Q: A lone arginine stands out among the hydrophobic, acidic and polar residues of this site on the target, a type II toxin-antitoxin system PemK/MazF family toxin from Thermoplasmata. The binder is a nanobody, and numbering runs sequentially along each chain.

Target: MIIENLQIWSADVWFEEGTQSKPRPVIVVDSVSYSILQLTSKTEREGYVIKDWEKAGLRKPSVIRTDRLVILRESDFKDYVGTLTERDVEGFLTYLRSNPPYH

Starting nanobody: QVQLVESGGGSAQPGGSLRLSCAVSGSVGSIVLAGWFRQAPGKQRELVARIISPGNSTNYADSVKGRFTISRDNGWNTVYLQSNSLKPEDSAVYYCNVEAFLSPTVLVADYWGQGTQVTVSS

Predicted structure:
Amino acid sequence: MIIENLQIWSADVWFEEGTQSKPRPVIVVDSVSYSILQLTSKTEREGYVIKDWEKAGLRKPSVIRTDRLVILRESDFKDYVGTLTERDVEGFLTYLRSNPPYH
Amino acid sequence: QVQLVESGGGSAQPGGSLRLSCAVSGSVGSIVLAGWFRQAPGKQRELVARIISPGNSTNYADSVKGRFTISRDNGWNTVYLQSNSLKPEDSAVYYCNVEAFLSPTVLVADYWGQGTQVTVSS
């Protein structure tokens, strides 16, 4: 299993609620530490709004939440979903520069 | 410290080829893209080619499509620009650029080389 930066995976994100959670889409931002950002279909949520979500392998319009970085274990990654298109990579990086997480 | 060092520049005849290399060293973070830019005297710096992780998606300026090829090794230690069918209009200083995430903050870092001169005789 090779996990690379900017890949979208379905992964177990357990920590936040303390209860068992279903796998949810995440984007890898550091493949060495397994640092990720969560995606949400709640498009009113603050974050980067993915333009080409279908080409990225997502089933719904989605936002990359930039307000919380999560560190996973390798075993938390379940299924590869896809990758951002070039314009979404550029847009996401531009968004992060203008809206760095954790003020 | 991060260093990007370009090499492979120099003089060429029209129709010739040069292979530019960008050696990437230091604690550069999690690289997500690299690019080659160029700047001729009196002109703005312009994008020539870009390669994006994962999947090695590439993008080229219209003026170099079909003539130039960007590539990288598996570890992002070296980024290449194979520049074929060179024209006098390709004369410029060529700069390597790398963008990376800095762990754990997800800050985006932007690194530039000092440039290598390419001169194609008229």

How do the two meet?

A: Every structure and outcome here is computed, and no experiment supports the verdicts on binding. The arginine, R97, lies on a helical face of the target with E86, V89, E90, L93 and L96, beside strands carrying L6, V29 and D30. The nanobody reaches this surface with CDR1, CDR2 and CDR3. Each trial mutates the nanobody and is compared with the reference, the best design up to that point.

Q: What does I52->F in CDR2 do?

A: It is predicted to be advantageous. Like the isoleucine, the phenylalanine rests against the target's E86 and V89, and its broader ring may cover them better. The binder's S57 gains a hydrogen bond to E86, while its V106 loses touch with the target's L69. F52 joins the reference.

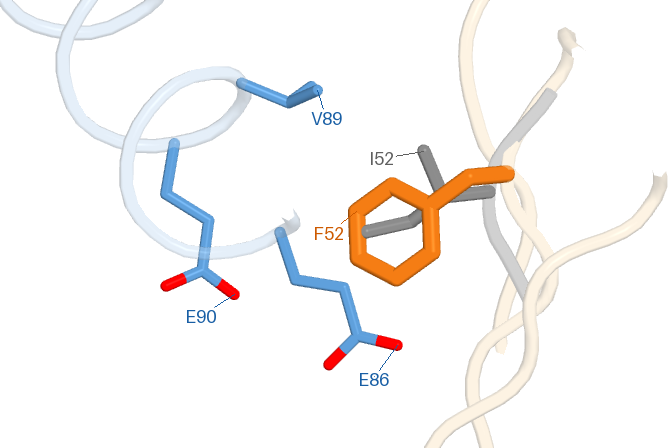
I52->F beside the target's E86, V89 and E90, with the old side chain gray, the new one orange and target residues blue. Only one of the repeated predictions is pictured each time, with dashes for its possible hydrogen bonds; the text counts only contacts that most of the models share.

Q: What about P54->S in CDR2, with F101->V and S103->R in CDR3?

A: The set is predicted to be severely damaging. In the reference, P54 sits against the target's L6 and T83, F101 lies among L6, V29, F92, L93 and L96, and S103 hydrogen-bonds to D30. The variant cannot be placed reliably on the target. Lost hydrophobic surface is a plausible cause, but the blame cannot be divided.

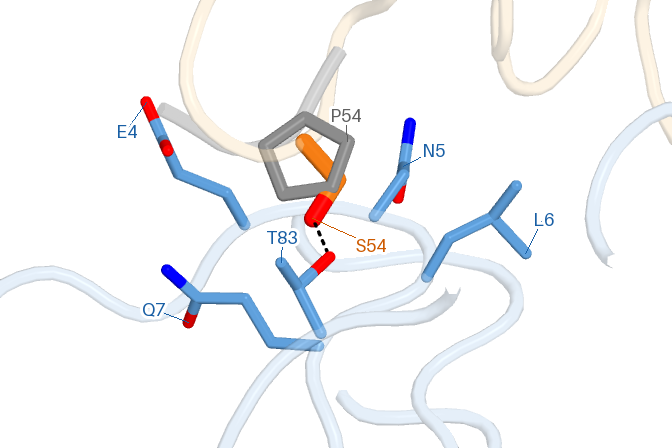
P54->S with the target's E4, N5, L6, Q7 and T83.

Q: How do V32->G, P54->L and L107->H fare, one in each CDR?

A: Together they are predicted to be very damaging, and no dependable binding arrangement emerges. Glycine removes the side chain that meets the target's L6 and L93, while leucine replaces a compact proline next to L6 and T83. Either could matter, as could the histidine, though L107 only grazes the target's P100 and H103.

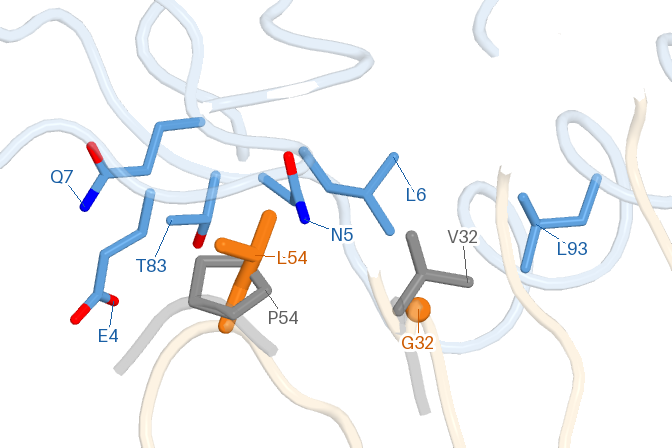
P54->L and V32->G near the target's L6, T83 and L93.

Q: And D110->E in CDR3?

A: This mutation is predicted to be tolerated, with essentially no change. The aspartate has no lasting contact in this reference, and the longer glutamate merely brushes the target's R97. The negative charge is preserved and little is added, so the reference keeps D110.

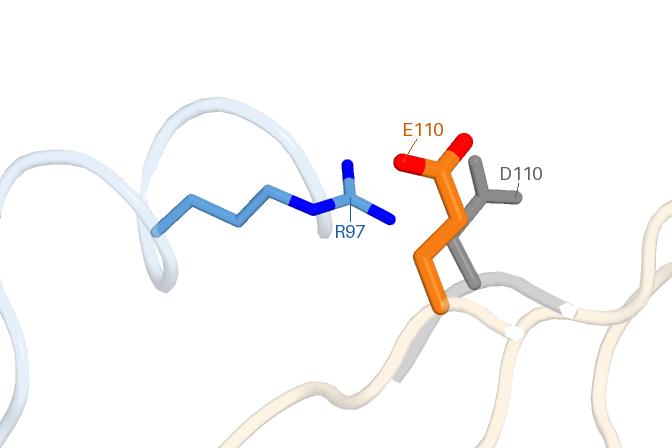
D110->E beside the target's R97.

Q: What comes of L33->T in CDR1?

A: The swap is predicted to be advantageous, and T33 is carried forward. The leucine leans on the target's L93, whereas the threonine only skims V89 and L93. These contacts do not explain the gain, although a smaller side chain might let its neighbours settle more comfortably.

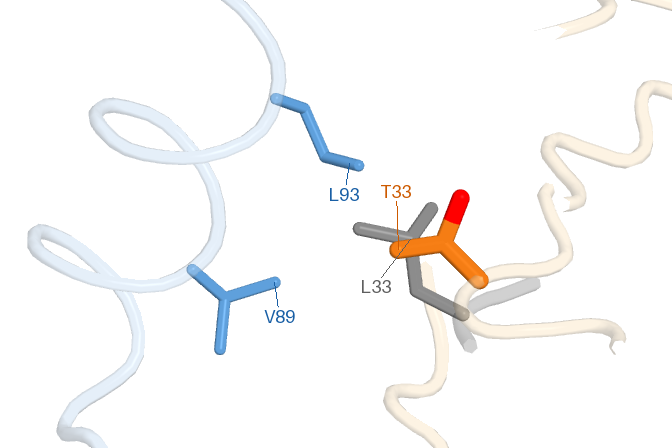
L33->T near the target's V89 and L93.

Q: Suppose tyrosines go in, with R50->Y in CDR2 and V106->Y and L107->Y in CDR3?

A: That is predicted to be heavily damaging. R50 can no longer form its salt bridge with the target's E90, and a large ring replaces V106, which nestles among V29, L37, L96 and P101. L107 has only glancing contacts to lose. The variant's placement is uncertain, so lost charge pairing and crowding are just possible explanations.

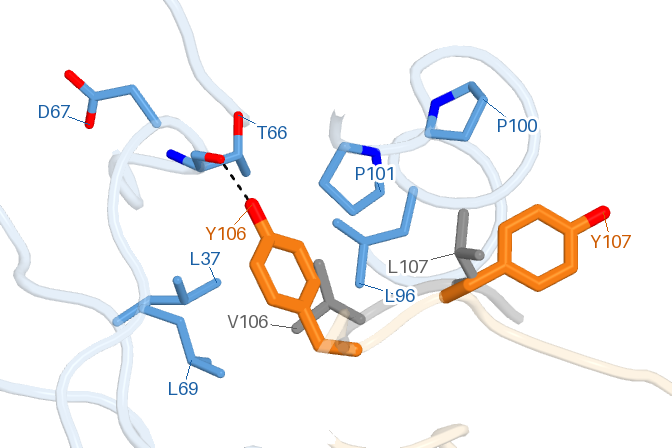
V106->Y and L107->Y near the target's L37, L69, L96, P100 and P101.

Q: What happens with F52->W, P54->V and N59->L, all in CDR2?

A: The combination is predicted to be strongly damaging, leaving no trustworthy model of the complex. In the reference, F52 covers the target's E86, V89 and E90, P54 meets L6 and T83, and N59 just reaches E86. Tryptophan may be too bulky, or the loop may need its proline, but this trial cannot separate those ideas.

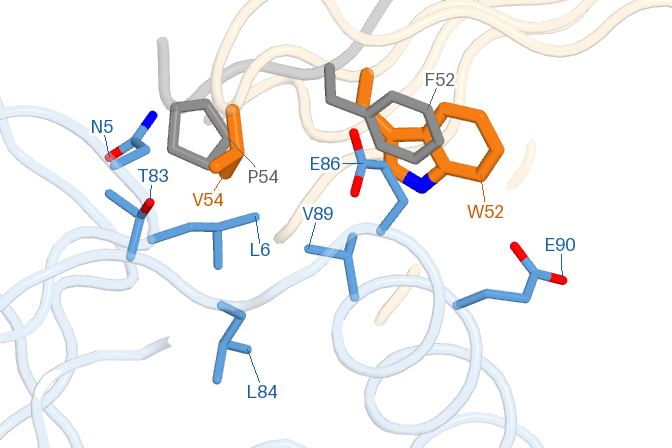
P54->V and F52->W with the target's L6, T83, E86, V89 and E90.

Q: How about F101->S, S103->N and P104->R in CDR3?

A: These are predicted to be highly damaging, and the nanobody finds no convincing position. A small polar serine cannot fill the space F101 occupies among the target's L6, V29, L93 and L96, which makes it a likely contributor. The other mutations replace a hydrogen-bond partner of the target's D30 and a proline lightly touching L69.

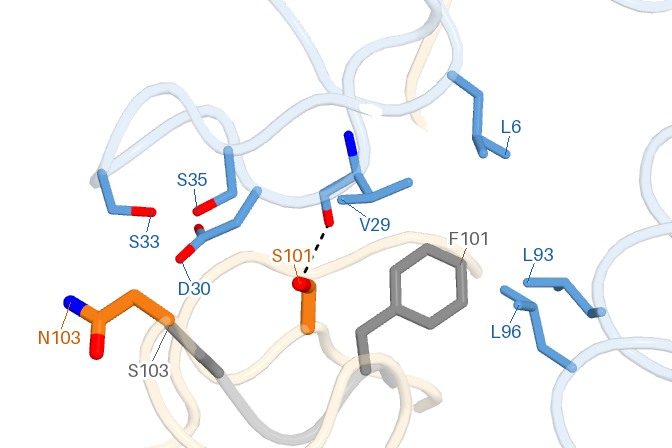
F101->S and S103->N near the target's L6, V29, D30, L93 and L96.

Q: What is the effect of S103->T, T105->N and V106->G, also in CDR3?

A: The effect is predicted to be severely damaging. T103 touches the target's D30 without the serine's hydrogen bond, and position 105 remains marginal. G106 only grazes the target's L69 and P101, where valine fits against V29, L37, L96 and P101. Emptying that hydrophobic patch probably costs much, despite a new contact between the binder's V32 and the target's N5.

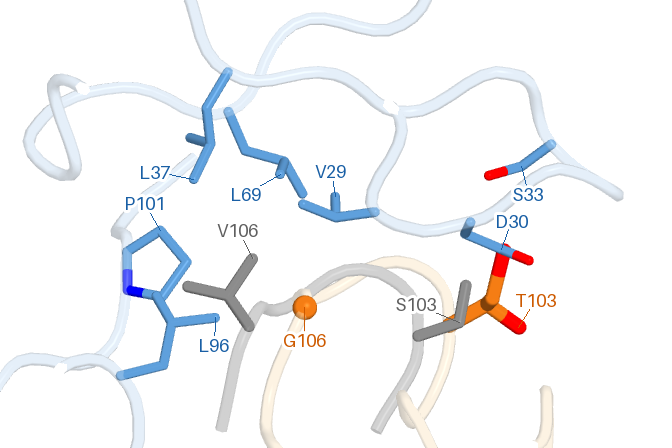
V106->G and S103->T with the target's V29, D30, L37, L96 and P101.

Q: And S30->D in CDR1, together with P54->V and L107->E?

A: This trio is predicted to be very damaging. The binder's S30 hydrogen-bonds to the target's D30. Its replacement bonds to the target's N5 and the backbone of S31, but puts a negative charge beside that aspartate, so repulsion is a reasonable suspect. V54 keeps the proline's contacts with L6 and T83, and E107 loses the leucine's faint ones.

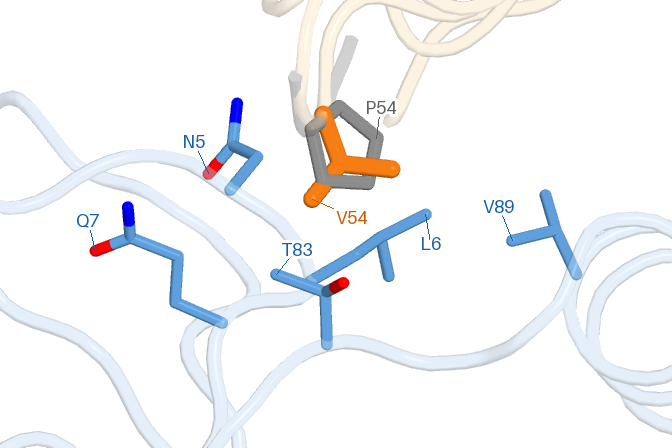
P54->V near the target's N5, L6, Q7, T83 and V89.

Q: What does D110->G do on its own?

A: It is predicted to be strongly damaging. In the current reference, D110 forms a salt bridge with the target's R97, and glycine offers no steady contact in its place. Since glutamate is tolerated in the earlier reference, the negative charge seems to be what counts, though glycine could also loosen the base of CDR3.

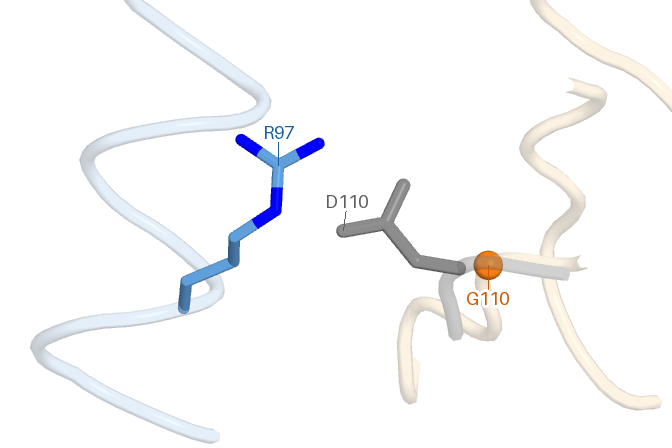
D110->G beside the target's R97.

Q: How do G55->Q in CDR2 and P104->G and V106->I in CDR3 turn out?

A: They are predicted to be highly advantageous, and all enter the reference. I106 keeps the valine's hydrophobic partners and also reaches the target's T66. G104 hydrogen-bonds through its backbone to the target's D30, which proline, lacking an amide hydrogen, cannot do, while the binder's S30 and S103 give up their bonds to that residue. Q55 lightly touches the target's T83 and L84, where glycine skims E4. Fuller packing and the backbone bond may both help, but no mutation can be credited alone.

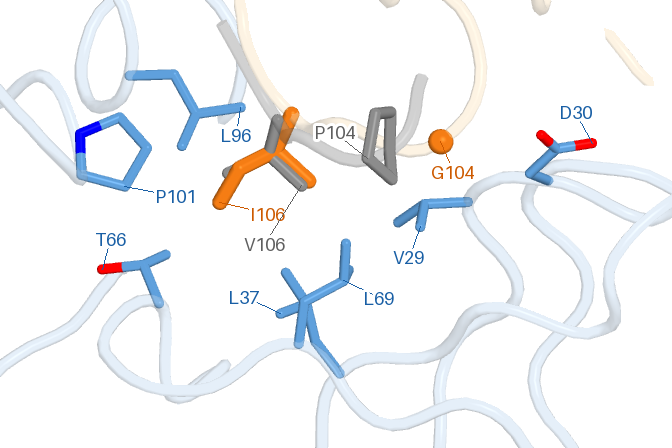
V106->I and P104->G with the target's V29, D30, L37, T66, L96 and P101.

Q: What about P54->S by itself?

A: Alone, it is predicted to be damaging. Serine trades the proline's packing against the target's E4, L6 and T83 for a hydrogen bond to T83, and the binder's Q55 gains one to Y80. However, the bonds from the binder's S57 to E86 and G104 to D30 disappear. Proline's rigid ring may help hold the interface in register, which fits the poor showing of the sets containing leucine or valine here.

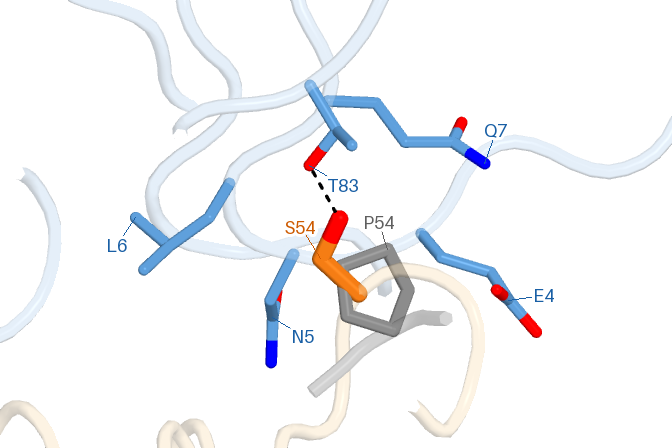
P54->S beside the target's E4, L6 and T83.

Q: And F101->H, exchanging one ring for another?

A: The exchange is predicted to be severely damaging. F101 is surrounded by the target's L6, V29, F92, L93 and L96, and with histidine no reliable complex is found. This greasy patch apparently needs a large nonpolar side chain, consistent with the results for the sets containing valine or serine.

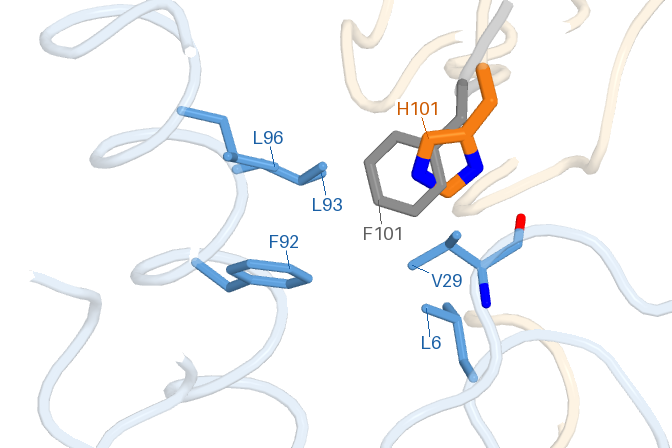
F101->H, laid onto the earlier design's pose, with the target's L6, V29, F92, L93 and L96.

Q: What follows from G104->V?

A: Valine is predicted to be heavily damaging. The backbone bond to the target's D30 gives way to faint contacts with D30, S33, S35, L69 and I71. The binder's S30 regains its bond to the target's D30, but D110 loses its salt bridge with R97. A branched side chain may prevent the loop shape that glycine allows.

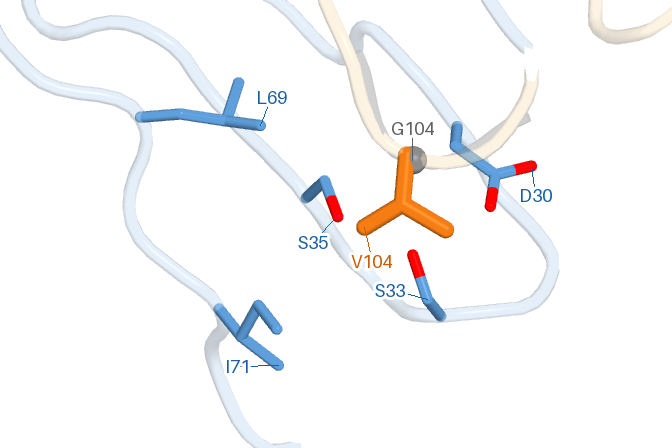
G104->V near the target's D30, S33, S35, L69 and I71.

Q: How does S53->K in CDR2 fare with E99->L and S103->Y in CDR3?

A: This set is predicted to be damaging. L99 still meets the target's L93 but forfeits the salt bridge to R97, a plausible cost. K53 makes no lasting contact, and Y103 stays marginal at the target's D30. The binder's S30, V32 and P54 also lose contacts, which new packing by its Q55 and D110 does not appear to offset.

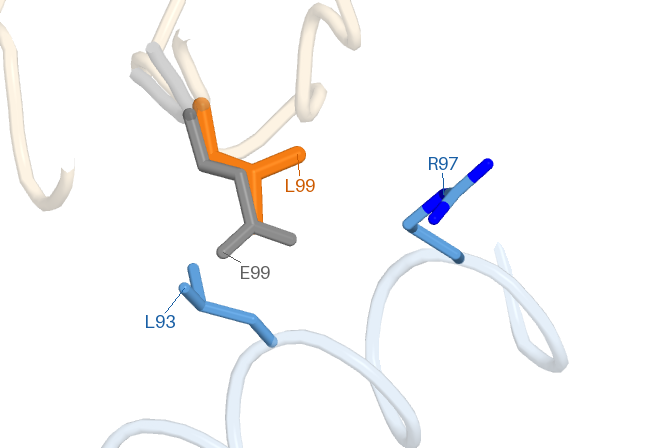
E99->L beside the target's L93 and R97.

Q: What about S30->I in CDR1, with L107->A and V108->A in CDR3?

A: Jointly they are predicted to be very damaging. A107 loses the leucine's hold on the target's P101 and Y102, and A108 keeps L96 but not L93 or R97. I30 rests against the target's N5 and D30 instead of hydrogen-bonding to the backbone of V29. The binder's I106 shifts from V29 toward R68 and L69, and G104 loses its backbone bond, suggesting that CDR3 slips when its hydrophobic side chains shrink.

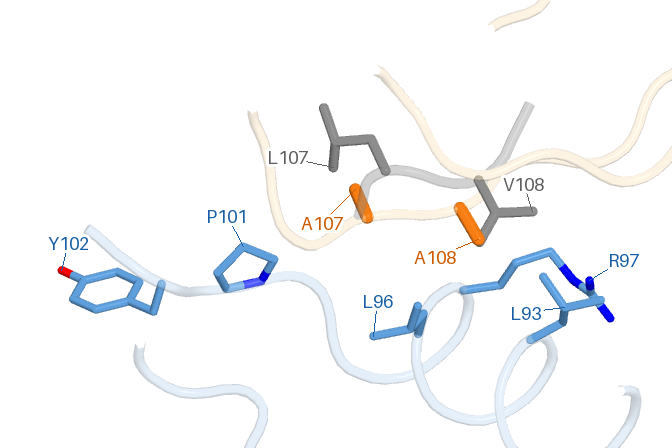
V108->A and L107->A with the target's L93, L96, R97, P101 and Y102.

Q: Which design is best overall?

A: It is the reference carrying L33->T, I52->F, G55->Q, P104->G and V106->I. It is predicted to be far better than the start, and its interface is modelled with confidence.

Final nanobody: QVQLVESGGGSAQPGGSLRLSCAVSGSVGSIVTAGWFRQAPGKQRELVARIFSPQNSTNYADSVKGRFTISRDNGWNTVYLQSNSLKPEDSAVYYCNVEAFLSGTILVADYWGQGTQVTVSS

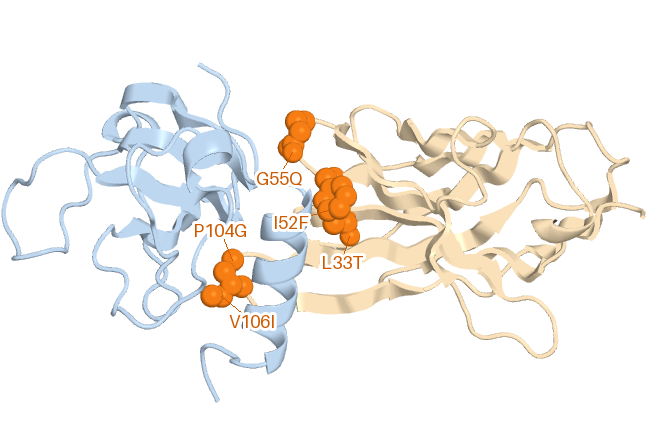
The whole final complex, with the target pale blue, the binder pale orange and side chains that differ from the start as orange spheres.

Q: What does this target want from a binder?

A: The predictions favor a hydrophobic centre supplied by CDR3. The binder's F101 sits among the target's L6, V29, F92, L93 and L96, with I106 reaching L37 and T66, and L107, V108 and V32 extending the cover. Around that centre they favor matched charges, with the binder's E99 and D110 facing the target's R97 and its R50 facing E90. They also favor phenylalanine at binder position 52 over the target's E86 and V89, threonine over leucine at 33, proline at 54, and glycine at 104 for a backbone bond to the target's D30.

The clearest things to avoid are a polar side chain at binder position 101, loss of the acid at 110, valine at 104 and serine at 54. Combined mutations argue more tentatively against shrinking positions 106 to 108, putting tyrosine at 106, or placing an acid next to the target's D30.